User: The target is a polyketide cyclase from Mycobacteriaceae, possibly just one domain of it: MLMPSFKLQPLVESDFNTSDFVYTFSTPLPKDAATVWAELNGESPLHWCKAINKIGWTSPEPRGVGSTRTAKLALPGAAVNERFIVWEESPERYRNAFTVETATFPGTKRFGELYEVVGTATGSLFTWSFFIEPTLGFTRHLKPVIRRGLSGLITDTQKHFA

The starting binder is a nanobody: EVQLQASGGGLVQAGGSLRLSCAASGRTSSINVMAWFRQAPGKEREFVTAIFVKEGAASYTDSVKGRFTISRDNAKNTVYLEMNSLKPEDTAVYYCATVKEEVYGIGYSEDDYDYWGQGTQVTVSS

Backbone model:
């Protein structure tokens, strides 16, 4: 085995309502909500993000709660295995969230993400929330660094759909 | 570079209304998001609402949805916050903020914003 595997603790949906470990970004996109949603959950999710090498589904269709993905990050050797815990689709609003079950790197106790796409008069509003709880001693000084590192994902998404 | 001037605060009875303004001056052509934060005594600044000034789309924290409305007047580089059905827990210093770079979307933390106006006090008596 060339890659280590570290088990994370699971998230539940209500964890995204806390402020301590949650980082949330929104951007308008000029495409309608269904179009954005289809690309977010297609065969090559988030291929436009520079920080992500490749994301692939590891569970069969149909997509929903319990679906799994492997995300290989741009940092060599860094990968996570994700399980969806929320999946809601309705007219004008799409929403899902996953918990990371394992990672190839240590240092994170709980990790997950929530995606929301809402239709608007000019296209859609995309919201991306990250829950990241480190296992090591954590100070308020780390939050701006983490937030800055995550903001590039939002910028890449904005540019992709422009 | 960018200067923000917040105004319109005051003392109001619960159930009342106020309208806040945030005027931007300086290098305003790169501004695409304007936000309102508030800080109650002893608490951290918290996100209230923001607007994408070109698109008009807005985001609100849950506690103000249905009571507060953000709008913009792009000819004046000004955003407004209409606050209705005010409650004592809305008492805070209200700050407007923006980012120096055009490319970012709405952030919900004070750390996401580069330029800040001086605060305007809103006091809601019970």

Where do they meet?

Advisor: The site spans a target strand, Thr24 to Pro28, nearby Leu125, and a helix running through Arg147, Ser151 and Gln158. The binder reaches it with CDR2 and CDR3. Numbering is sequential along each chain, with no antibody scheme. Every structure and outcome here is computed, and nothing is measured.

User: The first round is Y104H/D112S, in CDR3. Binder Tyr104 rests on target Ser151, and Asp112 forms a salt bridge with target Arg147. What happens?

Advisor: The modelled interface deteriorates sharply, leaving no reliable placement. Serine cannot keep the salt bridge and histidine offers less surface, so either could be responsible.

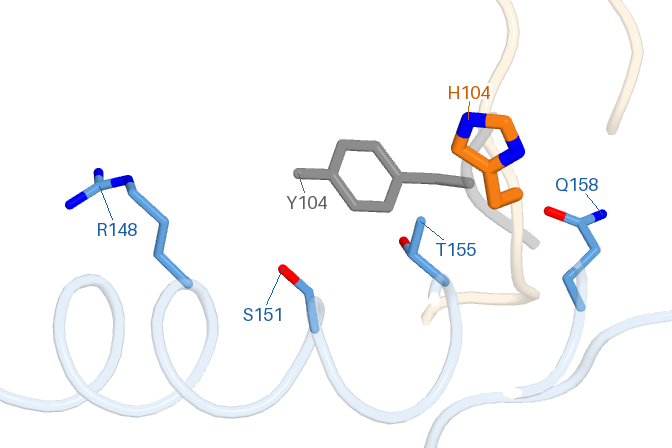
Y104H beside target Arg148, Ser151, Thr155 and Gln158, with the old side chain gray, the new one orange and target residues blue. Here and below, any dashes link polar atoms that lie close in one sampled model; the description keeps to bonds found in a majority of the models.

User: What about E55V/I106Y? Binder Glu55, in CDR2, touches target Pro28, while CDR3's Ile106 lies against target Ser26 and hydrogen-bonds to it backbone to backbone.

Advisor: It comes out behind in the prediction, with an uncertain pose. A bulky tyrosine might disturb the backbone pairing, though the two mutations cannot be separated.

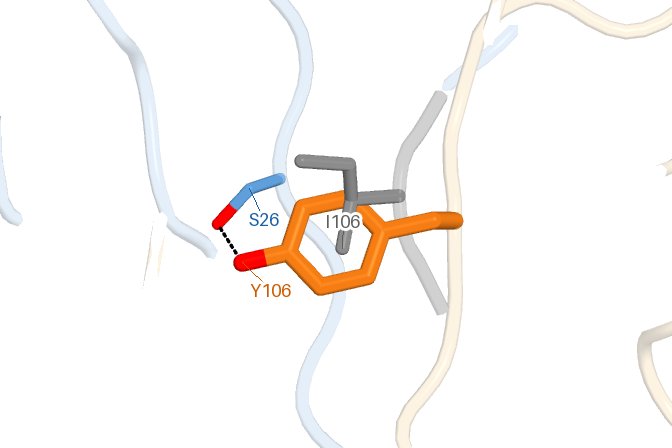
I106Y beside target Ser26.

User: And K100R? This CDR3 lysine has no lasting contact with the target.

Advisor: The modelled interface improves, making this the incumbent. Arg100 sits near target Arg148, a like charge, so its contacts don't explain the gain.

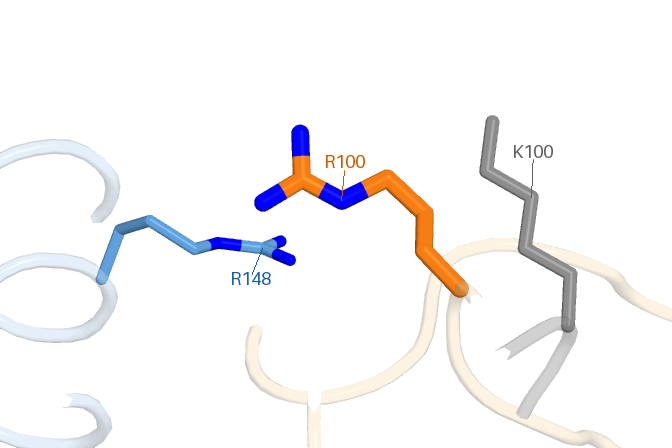
K100R beside target Arg148.

User: Next is Y108T. In CDR3, Tyr108 covers target Thr24, Phe25 and Ser26, and hydrogen-bonds to Ser26.

Advisor: That is predicted to diminish binding, and the binder's position becomes unclear. Threonine is probably too short to cover the strand as the ring does.

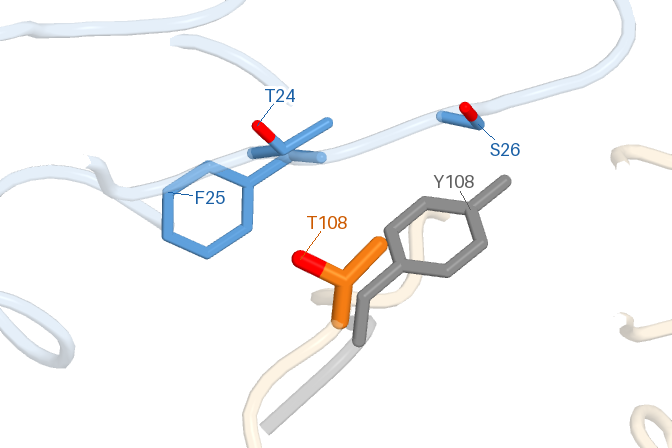
Y108T beside target Thr24, Phe25 and Ser26.

User: How does Y104N/D111E fare? In the incumbent, Tyr104 touches target Gln158 and makes a backbone hydrogen bond to Thr155. CDR3's Asp111 pairs with target Arg147.

Advisor: It falls far behind in the prediction, without a dependable pose. Glutamate keeps the charge, which makes the lost ring a suspect, but the longer acid could also matter.

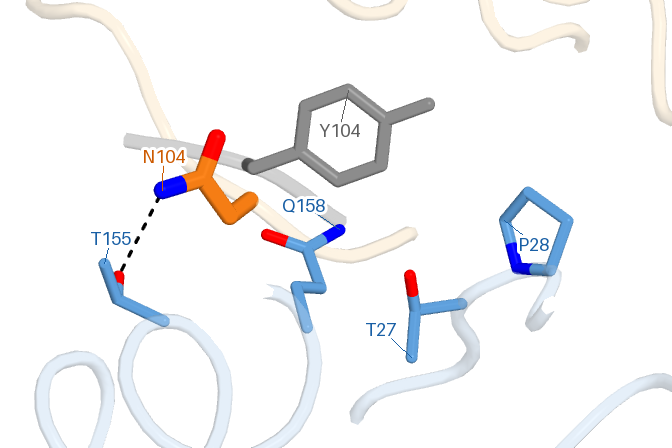
Y104N beside target Thr27, Pro28, Thr155 and Gln158.

User: Then K54S/G105I? CDR2's Lys54 makes no consistent contact, and CDR3's Gly105 only grazes target Ser26 and Thr27.

Advisor: This is predicted to stabilize the complex greatly and becomes the incumbent. Ile105 nestles against target Phe25, Ile154 and Thr155, while Ser54 stays out of contact. Binder Tyr104 gains a backbone hydrogen bond to Thr27, Asp111 loses its salt bridge, and Arg100 is no longer near Arg148. Filling a hydrophobic gap between strand and helix is the likely benefit, although a contribution from Ser54 remains possible.

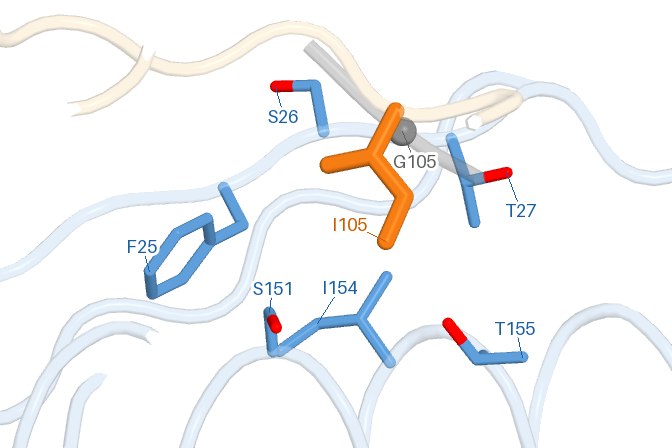
G105I beside target Phe25, Ser26, Thr27, Ser151, Ile154 and Thr155.

User: What does F52L/I105E do? CDR2's Phe52 lies against target Thr27, Pro28 and Leu125, and Ile105 has the contacts just described.

Advisor: The modelled interface deteriorates badly, and no clear pose emerges. Burying a charge beside Phe25 and Ile154 is probably costly, and leucine lacks phenylalanine's flat face.

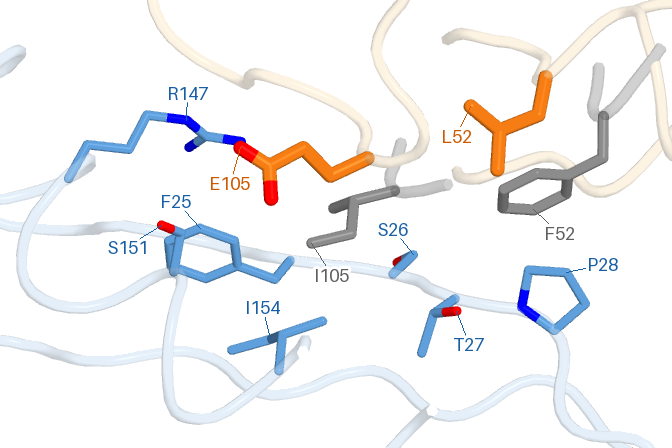
F52L/I105E with target Phe25, Ser26, Thr27, Pro28, Arg147, Ser151 and Ile154.

User: Suppose it is F52L/I106M, changing the same phenylalanine and the isoleucine whose backbone pairs with target Ser26?

Advisor: It lands far behind in the prediction, with no trustworthy placement. Both replacements are hydrophobic, so shape may matter: the ring at 52, the branching at 106, or both.

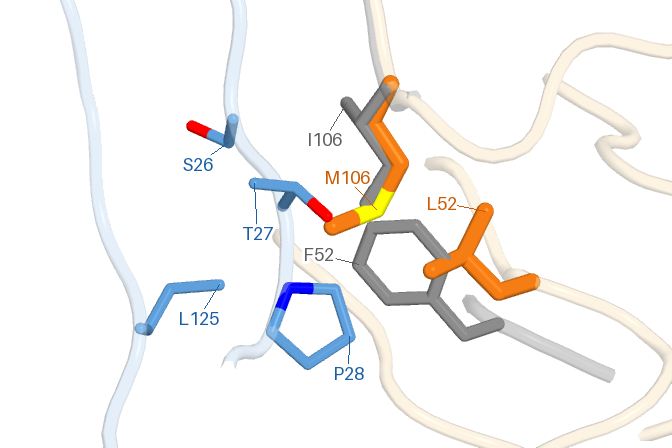
F52L/I106M with target Ser26, Thr27, Pro28 and Leu125.

User: And I105G/Y108T? Ile105 sits between the target's strand and helix, and Tyr108 lies along that strand.

Advisor: The pair is predicted to diminish binding severely, and the pose is unresolved. Y108T already costs something alone, and returning to glycine presumably empties the gap beside Phe25 too.

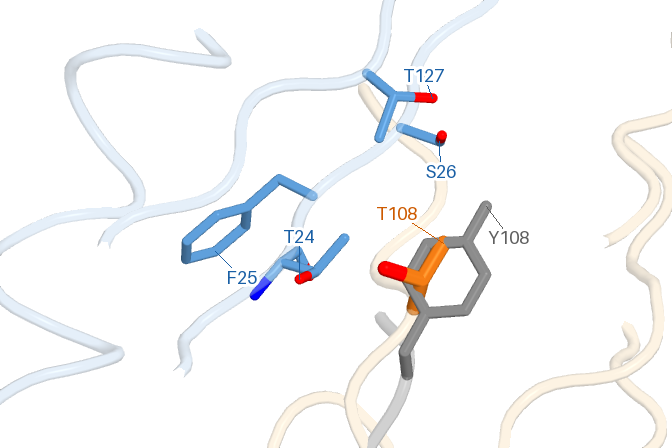
Y108T beside target Thr24, Phe25, Ser26 and Thr127.

User: Now Y104F/I106E. Tyr104 currently touches target Pro28 and bonds through its backbone to Thr27, while Ile106 pairs with Ser26.

Advisor: The modelled interface deteriorates steeply, with no convincing pose. Phenylalanine removes only a hydroxyl, so I suspect glutamate, which favors strand geometry less than isoleucine does. Neither is isolated.

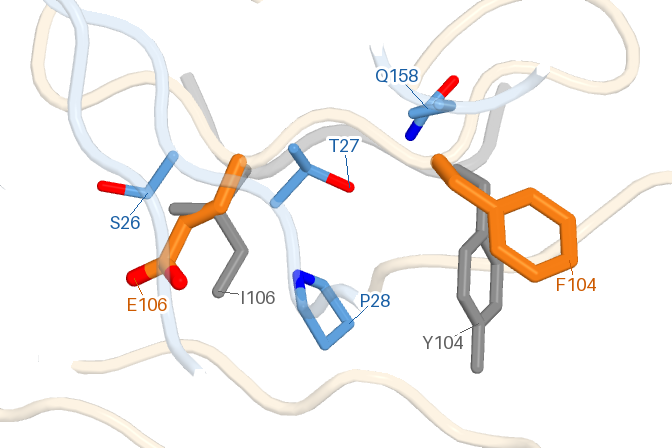
Y104F/I106E with target Ser26, Thr27, Pro28 and Gln158.

User: What of F52H/I106N, again at the binder's contacts with Thr27, Pro28 and Leu125, and with the Ser26 backbone?

Advisor: It is predicted to destabilize the complex heavily, leaving the placement in doubt. Histidine is a more polar ring and asparagine a poor strand former, so both are plausible causes.

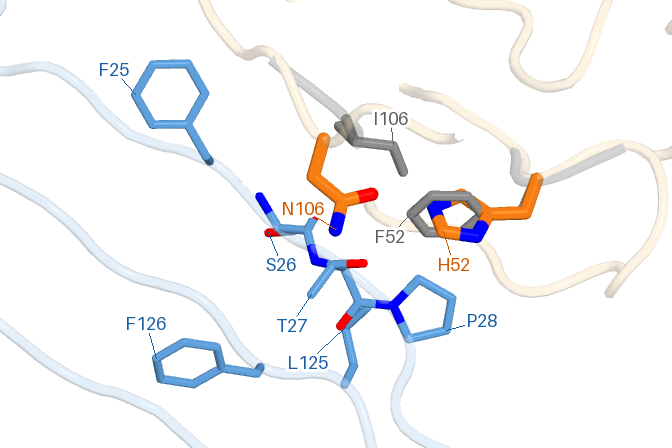
F52H/I106N, laid onto the earlier design's pose, with target Phe25, Ser26, Thr27, Pro28, Leu125 and Phe126.

User: How about Y108S alone, replacing the tyrosine over target Thr24, Phe25 and Ser26?

Advisor: It comes out behind in the prediction. Ser108 touches Thr24 and hydrogen-bonds to its backbone, but the Phe25 and Ser26 contacts vanish, and binder Tyr104 leaves Pro28. The new bonds apparently cannot replace the ring's coverage.

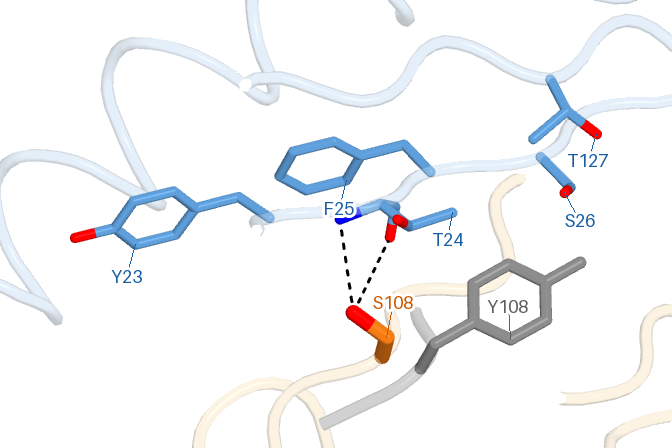
Y108S beside target Tyr23, Thr24, Phe25, Ser26 and Thr127.

User: And E101Y/D112R, both in CDR3? Glu101 has no regular target contact, and Asp112 holds its salt bridge to Arg147.

Advisor: A large drop in binding is predicted, and the pose is indeterminate. Arginine facing Arg147 probably turns attraction into repulsion, though Tyr101 may share the blame.

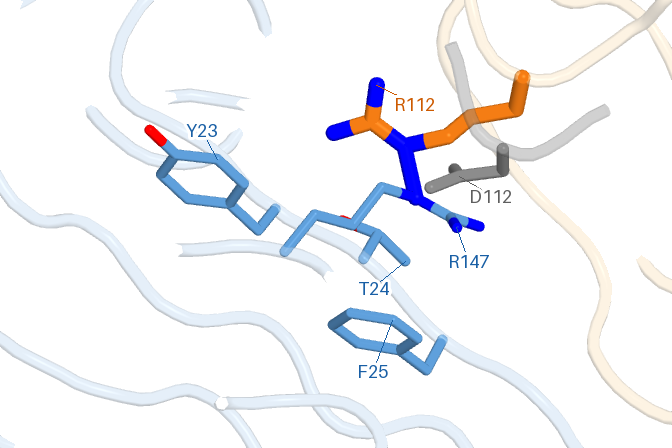
D112R beside target Tyr23, Thr24, Phe25 and Arg147.

User: What follows from F52K/Y108H? Phe52 meets target Thr27, Pro28 and Leu125, and Tyr108 spans Thr24 to Ser26.

Advisor: The modelled interface deteriorates greatly. Lys52 retains only Pro28, while His108 keeps Thr24, Phe25 and the Ser26 hydrogen bond and adds a backbone bond to Thr24. Binder Glu55 and Tyr104 lose Pro28 as Ala57 reaches it, Ser59 bonds to Ser26, and framework Glu44 nears the like-charged target Asp20. This suggests a shifted binder, perhaps because the phenylalanine's packing is gone.

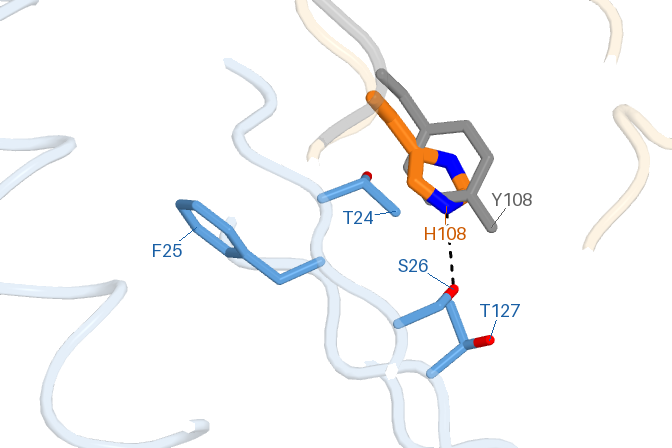
Y108H beside target Thr24, Phe25, Ser26 and Thr127.

User: What about A57V/D112E? CDR2's Ala57 has no stable contact, and Asp112 pairs with target Arg147.

Advisor: It is predicted to boost binding strongly and becomes the incumbent. Val57 reaches target Thr120 and Leu125. Glu112 keeps the salt bridge and also lies against Arg147, and binder Asp111 regains its own bridge there. Extra hydrophobic contact and a better-placed acid could both contribute.

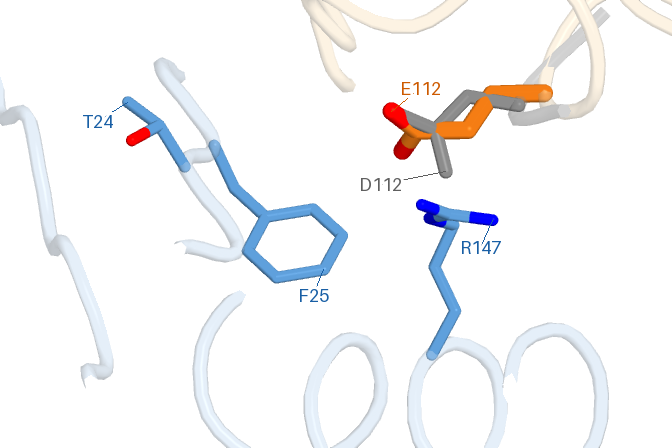
D112E beside target Thr24, Phe25 and Arg147.

User: Which design is best overall, and what does this target want?

Advisor: The best carries K54S/A57V/K100R/G105I/D112E and comes out far ahead of the start in the prediction, with a confidently modelled interface.

Its sequence is: EVQLQASGGGLVQAGGSLRLSCAASGRTSSINVMAWFRQAPGKEREFVTAIFVSEGVASYTDSVKGRFTISRDNAKNTVYLEMNSLKPEDTAVYYCATVREEVYIIGYSEDEYDYWGQGTQVTVSS

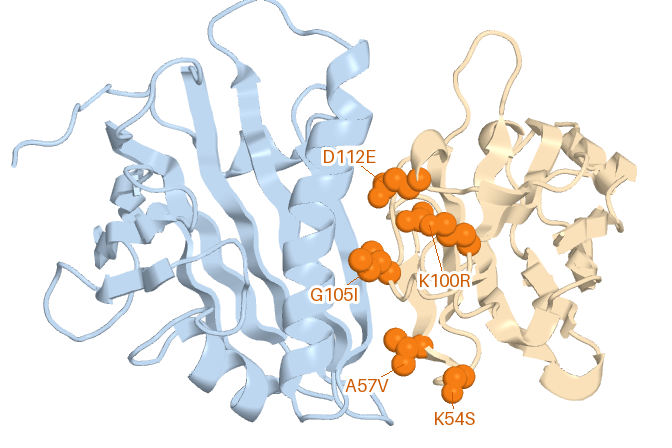
The whole final complex, with the target pale blue, the binder pale orange and side chains that differ from the start as orange spheres.

The predictions favor a CDR3 that follows the target strand: Tyr104 against Pro28 and Gln158, branched Ile106 pairing its backbone with Ser26, and Tyr108 covering Thr24 to Ser26. They favor hydrophobic Ile105 against target Phe25 and Ile154, and acids at binder positions 111 and 112 facing Arg147. In CDR2, they favor aromatic Phe52 on target Thr27 and Pro28, with a compact hydrophobe at 57 against Thr120 and Leu125.

The clearest thing to avoid is a small polar residue at 108. The predictions also argue against charge or glycine at 105, losing the acid at 112, and replacing Phe52, Tyr104 or Ile106, though that evidence comes from paired mutations.